Designing a nanobody against proteasome assembly chaperone 4

A helical glutamate, met by several residues of a single nanobody loop, was the most distinctive feature of this site on proteasome assembly chaperone 4 from Saprolegniaceae. All structures and binding outcomes described here were computed, not measured.

Target sequence: MADQVTTMMDGLHVAQDPAAADGARIINFSSKFVDQAFNVQLWLLEHACFVWIGLTSDAAALGSLSTAIKTPYDPFPLAASLLGGPGDEAEAQIAQRLVLKTKKQVFVSCNLPDDPELAAFVERAILARLRDEAFV

Starting nanobody: QVQLVESGGGLVQAGGSLRLSCAASGFTFSTEYMYWYRQAPGKEREWVAAISPYGRLREYADSVKGRFTISRDNAKNTVYLQMNSLKPEDTAVYYCYVDELDDYWGQGTQVTVSA

Co-folded model of the target and the binder:
Amino acid sequence: MADQVTTMMDGLHVAQDPAAADGARIINFSSKFVDQAFNVQLWLLEHACFVWIGLTSDAAALGSLSTAIKTPYDPFPLAASLLGGPGDEAEAQIAQRLVLKTKKQVFVSCNLPDDPELAAFVERAILARLRDEAFV
Amino acid sequence: QVQLVESGGGLVQAGGSLRLSCAASGFTFSTEYMYWYRQAPGKEREWVAAISPYGRLREYADSVKGRFTISRDNAKNTVYLQMNSLKPEDTAVYYCYVDELDDYWGQGTQVTVSA
Repeated sequence: MADQVTTMMDGLHVAQDPAAADGARIINFSSKFVDQAFNVQLWLLEHACFVWIGLTSDAAALGSLSTAIKTPYDPFPLAASLLGGPGDEAEAQIAQRLVLKTKKQVFVSCNLPDDPELAAFVERAILARLRDEAFV
Repeated sequence: QVQLVESGGGLVQAGGSLRLSCAASGFTFSTEYMYWYRQAPGKEREWVAAISPYGRLREYADSVKGRFTISRDNAKNTVYLQMNSLKPEDTAVYYCYVDELDDYWGQGTQVTVSA
């Protein structure tokens, strides 16, 4: 089958395969807030979404991880920190808001400096891309 | 839940000024981008301006740059559009917009610019 390793070497991206195995799609994109460039990786799955966010200037690392899901008992999604511990409220809140839009469980790793403006811009870029992919 | 209520529209002569307001409720205002759109009779709704949660980034359509200024007051959950040097082609219903769970629009406020 197609060699995804070759695509990963071409910028650390997985191949853009419209008929990706297991129905999963992996999307990489970059954008810029003022003078700060950032990268986003999305994993679009049947029942979940994974989002990784980091500055282009930083080494790619998982860092922290939060998840959120909708429950039958609360109109707002429940969030939990899986890695990184306290201080990841912005990460968890992004996950919660994305659950409301995708109606799926969401995992977020947000490796941005503590800047609410940058976080809001990145979330807007993610939502725009999710709409373009018909995932929302 | 989410409510957006525009005000400040009216009739004004060309070259005049108006200040629109949009009172927001039902969501965490201070974490959201806010937008102004407008729709002239017989035309599609068009984007006018956007403002980031703390106002650090303000974006404008080319047709209004230098004449319109978007601002916000997070203590009052209100977004503003200062419209200066108004032209007859600015005549439209102006809408406040936020992207929350679904697309939320205000009811609109009419701006009419007479020659």

Numbering runs sequentially along each chain rather than by an antibody scheme. In the starting model, that glutamate, target Glu117, touched nanobody CDR2 residues Ser52, Tyr54, Gly55 and Arg56. Tyr33 in CDR1 lay against target Ala120, Phe121 and Arg124, while CDR3 reached target Leu100, Lys101 and Arg131. Each mutant of the nanobody was built on and compared with the best design so far, called the reference.

1. Ser52Gly/Arg56Asn in CDR2 was predicted to be strongly deleterious. Ser52 had hydrogen-bonded to target Glu117, and Arg56 had packed against target Phe33 and Glu117 while forming a salt bridge with Asp115. The mutant could not be placed reliably, plausibly because it lacked both a hydroxyl and a positive charge that suited this acidic patch.

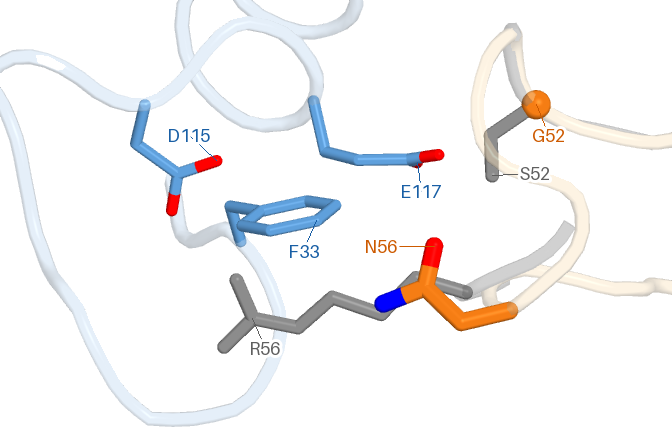
Ser52Gly/Arg56Asn overlaid on the earlier pose near target Phe33, Asp115 and Glu117, with old side chains gray, new ones orange and target residues blue. Here and below, any dashes link polar atoms that lie close in one sampled model; the text counts only contacts that most of the models share.

2. Glu100Leu/Leu101Ile in CDR3 was predicted to boost binding. Position 100 kept its backbone hydrogen bond to target Lys101. Ile101 still packed on target Leu100 but lacked its predecessor's backbone bond to Lys101, while nanobody Arg56 gained one to target Glu117. These shifts did not clearly explain the gain or separate the two mutations. The mutant became the reference.

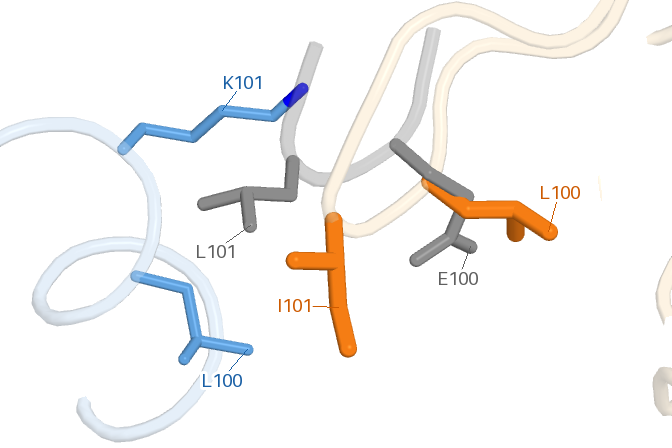
Glu100Leu/Leu101Ile beside target Leu100 and Lys101.

3. Tyr35Phe/Arg56Lys was predicted to diminish binding sharply, and no dependable pose emerged. Tyr35 in CDR1 had only grazed target Arg124 in this reference, whereas Arg56 had engaged target Phe33, Asp115 and Glu117. Lysine keeps the charge but lacks arginine's flat, hydrogen-bonding guanidinium group. Either that difference or the missing tyrosine hydroxyl could have mattered.

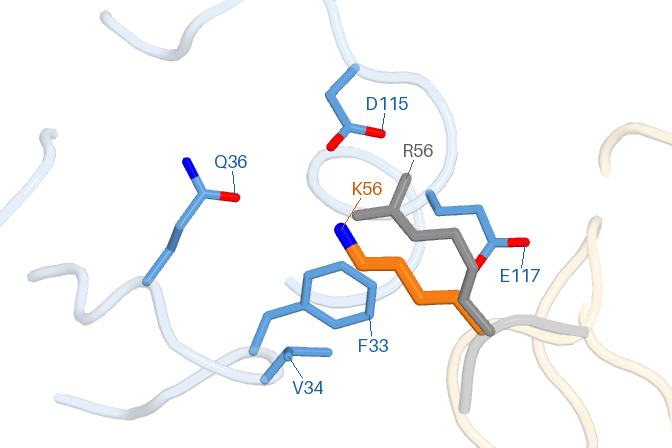
Arg56Lys overlaid on the earlier pose near target Phe33, Asp115 and Glu117.

4. For Tyr33Ile/Leu57Phe, the prediction was strongly deleterious. Tyr33 had covered target Ala120, Phe121 and Arg124, and Leu57 in CDR2 had rested on target Phe33 and Phe121. The mutant's placement was uncertain. Branched isoleucine may have been a poor substitute for a flat ring, although added bulk at 57 could also have contributed.

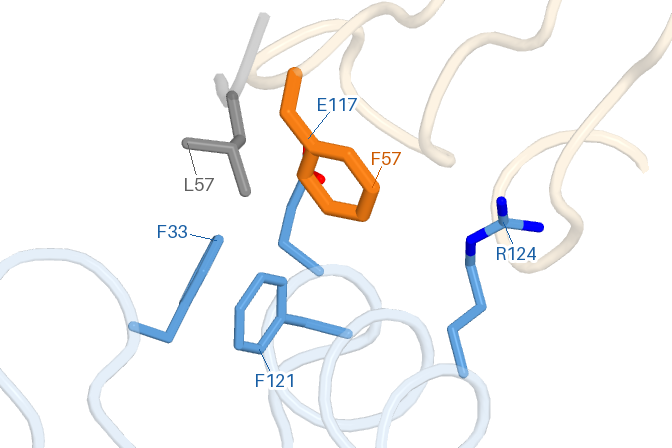
Leu57Phe among target Phe33, Glu117, Phe121 and Arg124.

5. Pro53Arg alone was predicted to diminish binding greatly. This CDR2 proline had sat against target Ala120, and its replacement left no credible pose. A long, charged side chain probably suited that small nonpolar contact poorly, even with acidic residues nearby.

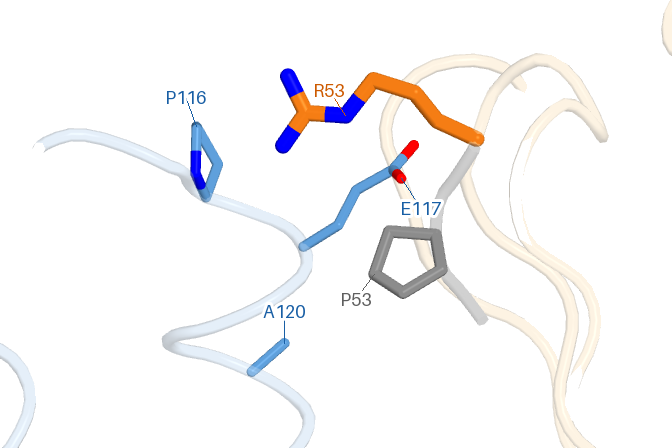
Pro53Arg near target Pro116, Glu117 and Ala120.

6. Tyr54Phe/Asp99Glu was predicted to be beneficial. Like the tyrosine, Phe54 packed on target Pro116 and Glu117 and bonded to Glu117 through the backbone, so those contacts needed no hydroxyl. Glu99 in CDR3 preserved the salt bridges to target Lys101 and Arg131. Its extra reach may have helped, but the unchanged contacts singled out neither mutation. Both were carried into the new reference.

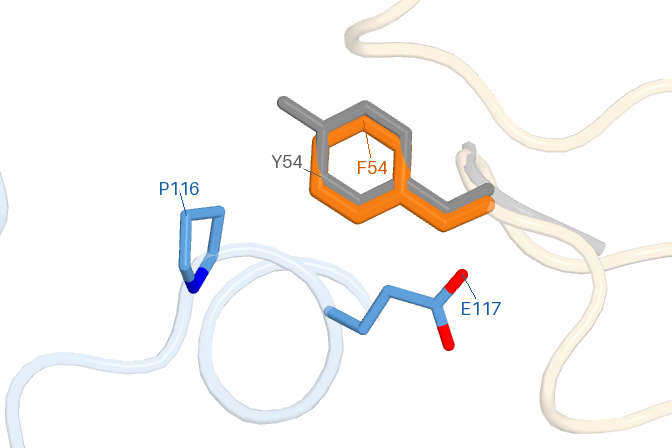
Tyr54Phe against target Pro116 and Glu117.

7. Ser52Ala/Leu100Phe was predicted to diminish binding. Ala52 packed on target Glu117 but could not supply serine's hydrogen bond. Phe100 lost the backbone bond to target Lys101 and merely brushed target Arg97. A new salt bridge from nanobody Glu32 to Arg97 and packing of nanobody Glu99 on Lys101 apparently did not compensate.

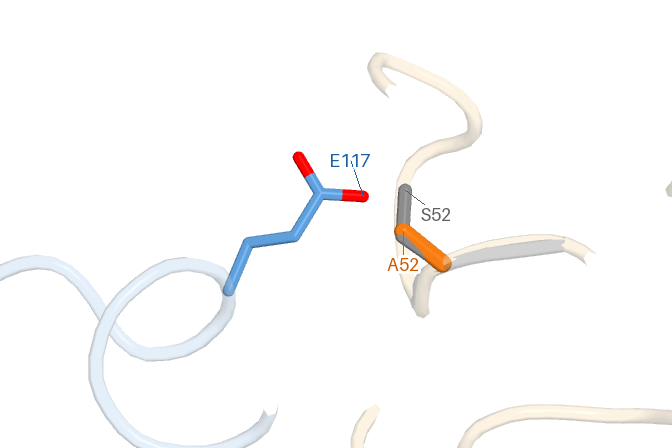
Ser52Ala beside target Glu117, with the old nanobody overlaid on the new pose.

8. Pro53His/Phe54Asn was predicted to be highly deleterious. These CDR2 neighbours had together covered target Pro116, Glu117 and Ala120, and the mutant found no settled position. Exchanging two largely nonpolar side chains for polar ones may have spoiled that close packing.

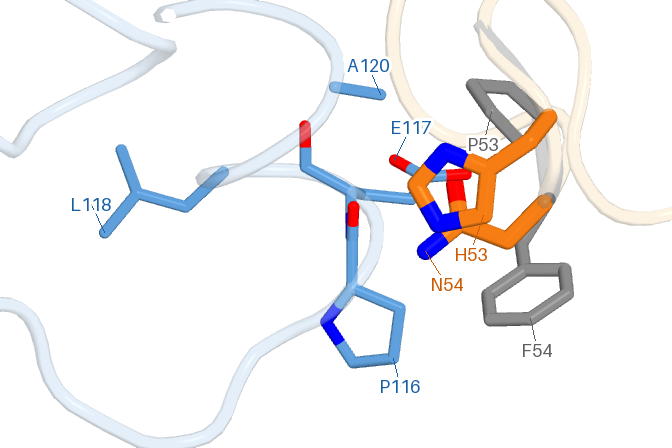
Pro53His/Phe54Asn overlaid on the earlier pose near target Pro116, Glu117 and Ala120.

9. With Thr31Tyr/Tyr33Trp in CDR1, predicted binding was greatly diminished. Position 31 made no lasting contact before or after. Trp33 still lay on target Ala120, Phe121 and Arg124, and nanobody Glu99 gained packing on target Lys101. The contacts offered no explanation, though the larger rings may have fitted the loop or the interface less well.

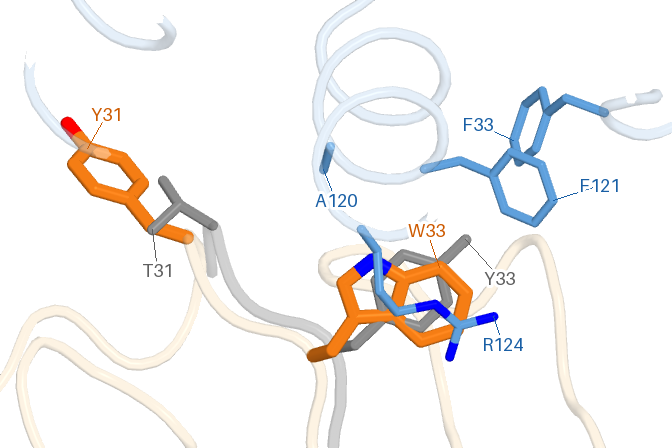
Thr31Tyr/Tyr33Trp with target Phe33, Ala120, Phe121 and Arg124.

10. Pro53Met/Leu100Glu was predicted to diminish binding severely. Met53 left target Ala120 for Pro116 and added a backbone bond to Glu117, while nanobody Glu100 lost its hold on target Lys101. Nanobody Tyr33 and Ser52 gained contacts with target Glu117, but Phe54 slipped off target Pro116 and Glu59 lost its salt bridge to target Arg124. The rearrangement seemed to cost more than it added.

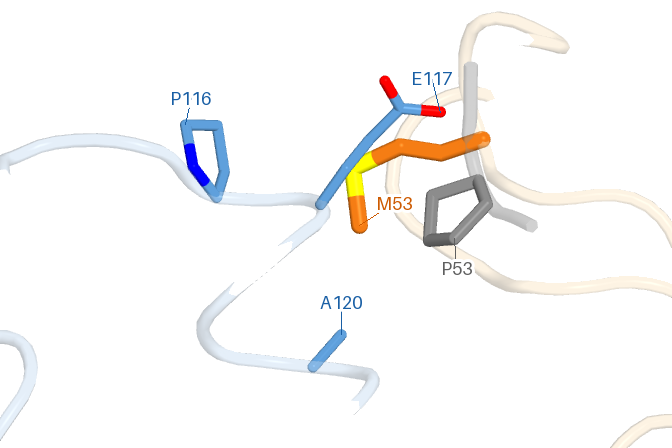
Pro53Met near target Pro116, Glu117 and Ala120.

11. Tyr33Phe/Arg56Asp was predicted to be strongly deleterious and gave no trustworthy pose. Phenylalanine retained the ring that had covered target Ala120, Phe121 and Arg124. Aspartate, however, put a negative charge where Arg56 had formed salt bridges with target Asp115 and Glu117, making repulsion the likelier cause.

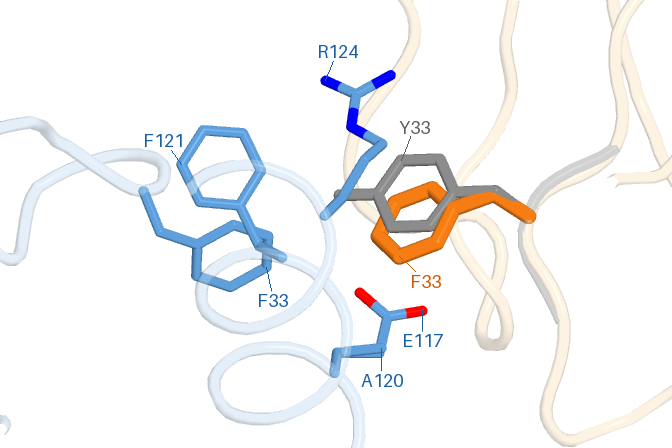
Tyr33Phe overlaid on the earlier pose near target Ala120, Phe121 and Arg124.

12. Gly55Asn/Arg56Phe was predicted to bring a large drop in binding, with the complex left poorly defined. Gly55 had made a backbone bond to target Glu117, perhaps helped by glycine's freedom to turn tightly. Phenylalanine at 56 could in principle pack on target Phe33, but it could not replace arginine's salt bridges.

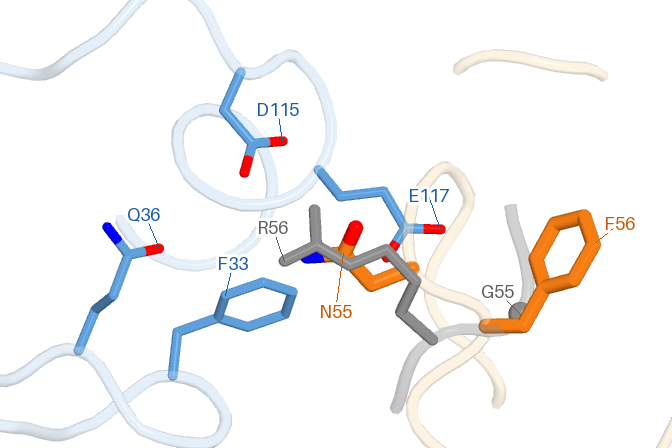
Gly55Asn/Arg56Phe overlaid on the earlier pose near target Phe33, Asp115 and Glu117.

13. Thr31Ile was predicted to be deleterious. Neither side chain touched the target consistently, so contacts did not account for the result. A small polar residue may simply have suited this part of CDR1 better.

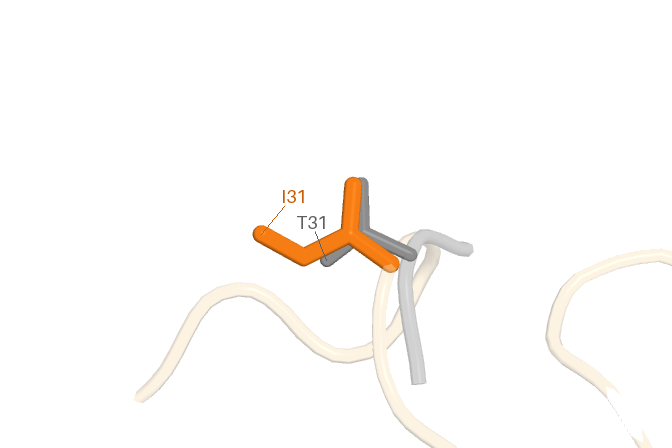
Thr31Ile, with no target residue close enough to be drawn.

14. Arg56Lys/Leu57Phe was predicted to diminish binding. Lys56 kept the packing on target Phe33 and Glu117 and the salt bridge to Asp115, but lost both the salt bridge and the backbone bond to Glu117. Phe57 touched target Phe33 and Phe121, as leucine had. The losses suggested that arginine served the two acidic residues better, although lysine was not tested alone.

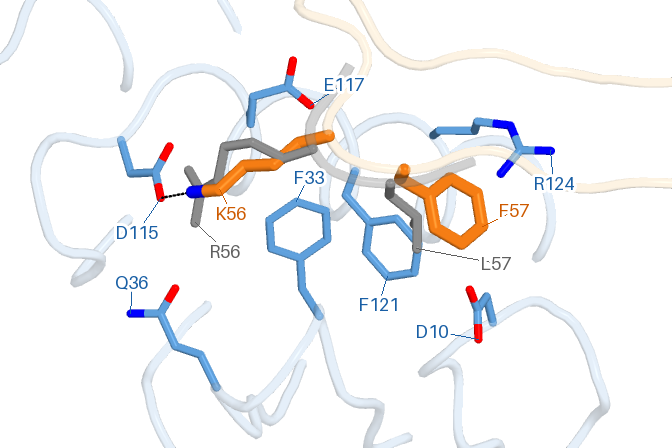
Arg56Lys/Leu57Phe among target Phe33, Asp115, Glu117 and Phe121.

15. Thr31Phe/Tyr35Phe was predicted to be markedly deleterious. Phe31 only skimmed target Ala120. Tyr35 had hydrogen-bonded to target Arg124 in this reference, whereas Phe35 could only pack against it. Arg124 also switched its salt bridge from nanobody Glu59 to Glu99, and nanobody Ser52 gained packing on target Glu117. The altered polar network or the bulk at 31 could have been responsible.

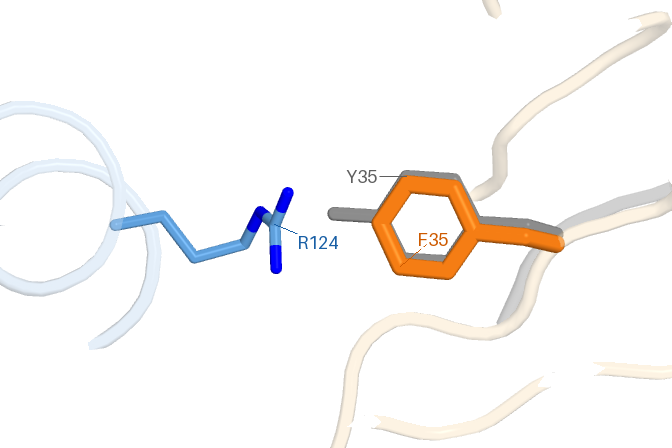
Tyr35Phe beside target Arg124.

16. Tyr33Phe on its own was predicted to boost binding greatly. The ring still covered target Ala120, Phe121 and Arg124, while nanobody Ser52 gained packing on target Glu117 and Phe54 lost contact with target Pro116. Removing the hydroxyl may have avoided burying a polar group against a mostly nonpolar surface. The result also implicated Arg56Asp in the decline of mutant 11. This mutant became the reference.

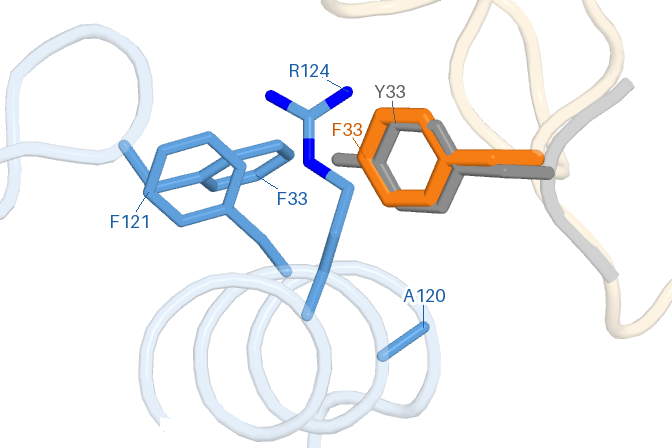
Tyr33Phe against target Ala120, Phe121 and Arg124.

17. Glu32Tyr/Pro53Leu was predicted to be roughly neutral, so the reference stayed. Position 32 in CDR1 remained without a stable contact. Leu53 kept proline's packing on target Glu117 and Ala120, adding contact with Pro116 and a backbone bond to Glu117, and nanobody Phe54 returned to Pro116. A larger nonpolar residue thus seemed tolerable if it still covered Ala120, but the extra contacts brought no net gain.

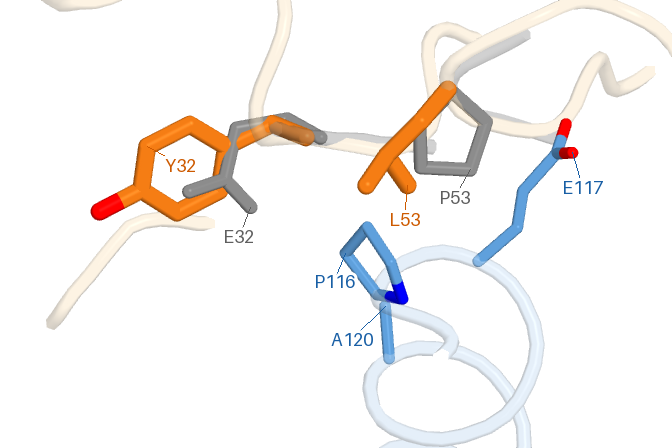
Glu32Tyr/Pro53Leu with target Pro116, Glu117 and Ala120.

18. Pro53Arg/Leu100Phe was predicted to diminish binding steeply. Pro53 had packed on target Glu117 and Ala120, and nanobody Leu100 had made a backbone bond to target Lys101. The mutant could not be positioned with confidence. As in mutant 5, arginine at 53 may have been enough to cause this.

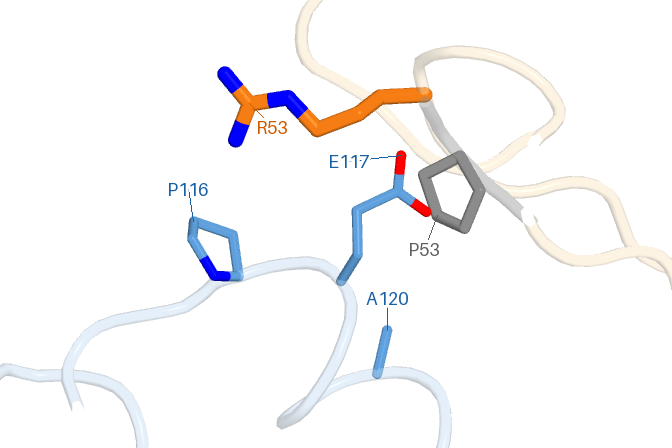
Pro53Arg near target Pro116, Glu117 and Ala120.

The best design overall was mutant 16, carrying Tyr33Phe/Tyr54Phe/Asp99Glu/Glu100Leu/Leu101Ile. It had a confidently modelled interface and was predicted to bind far better than the starting nanobody.

Final nanobody: QVQLVESGGGLVQAGGSLRLSCAASGFTFSTEFMYWYRQAPGKEREWVAAISPFGRLREYADSVKGRFTISRDNAKNTVYLQMNSLKPEDTAVYYCYVELIDDYWGQGTQVTVSA

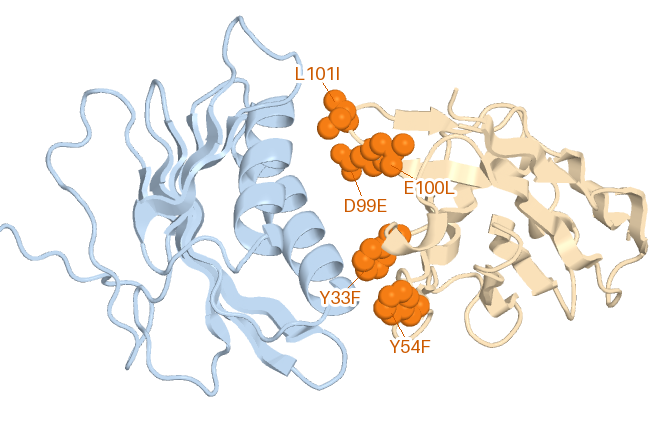
The final complex, with the target pale blue, the nanobody pale orange and side chains that differ from the start shown as orange spheres.

Against this target, the predictions favored a CDR2 that surrounded target Glu117, with a hydroxyl at Ser52, glycine at 55 and arginine at 56, which also reached target Asp115 and Phe33. Nonpolar side chains suited the surrounding surface: proline or possibly leucine at 53, phenylalanine at 54, and leucine at 57 against target Phe33 and Phe121. The clearest single gain came from phenylalanine at nanobody position 33, over target Ala120, Phe121 and Arg124.

The target's basic residues were best met by acids, with nanobody Glu59 facing Arg124 and Glu99 facing Lys101 and Arg131. Nanobody Leu100 and Ile101 made backbone bonds to target Lys101 in the final model, and Ile101 also packed on target Leu100.

The predictions argued against arginine at nanobody position 53 and isoleucine at 31. On the less certain evidence of paired mutations, they also disfavored replacing Arg56, removing the hydroxyl at 35 or 52, and placing isoleucine or tryptophan at 33, aromatic rings at 31, 57 or 100, or polar side chains at 53 and 54.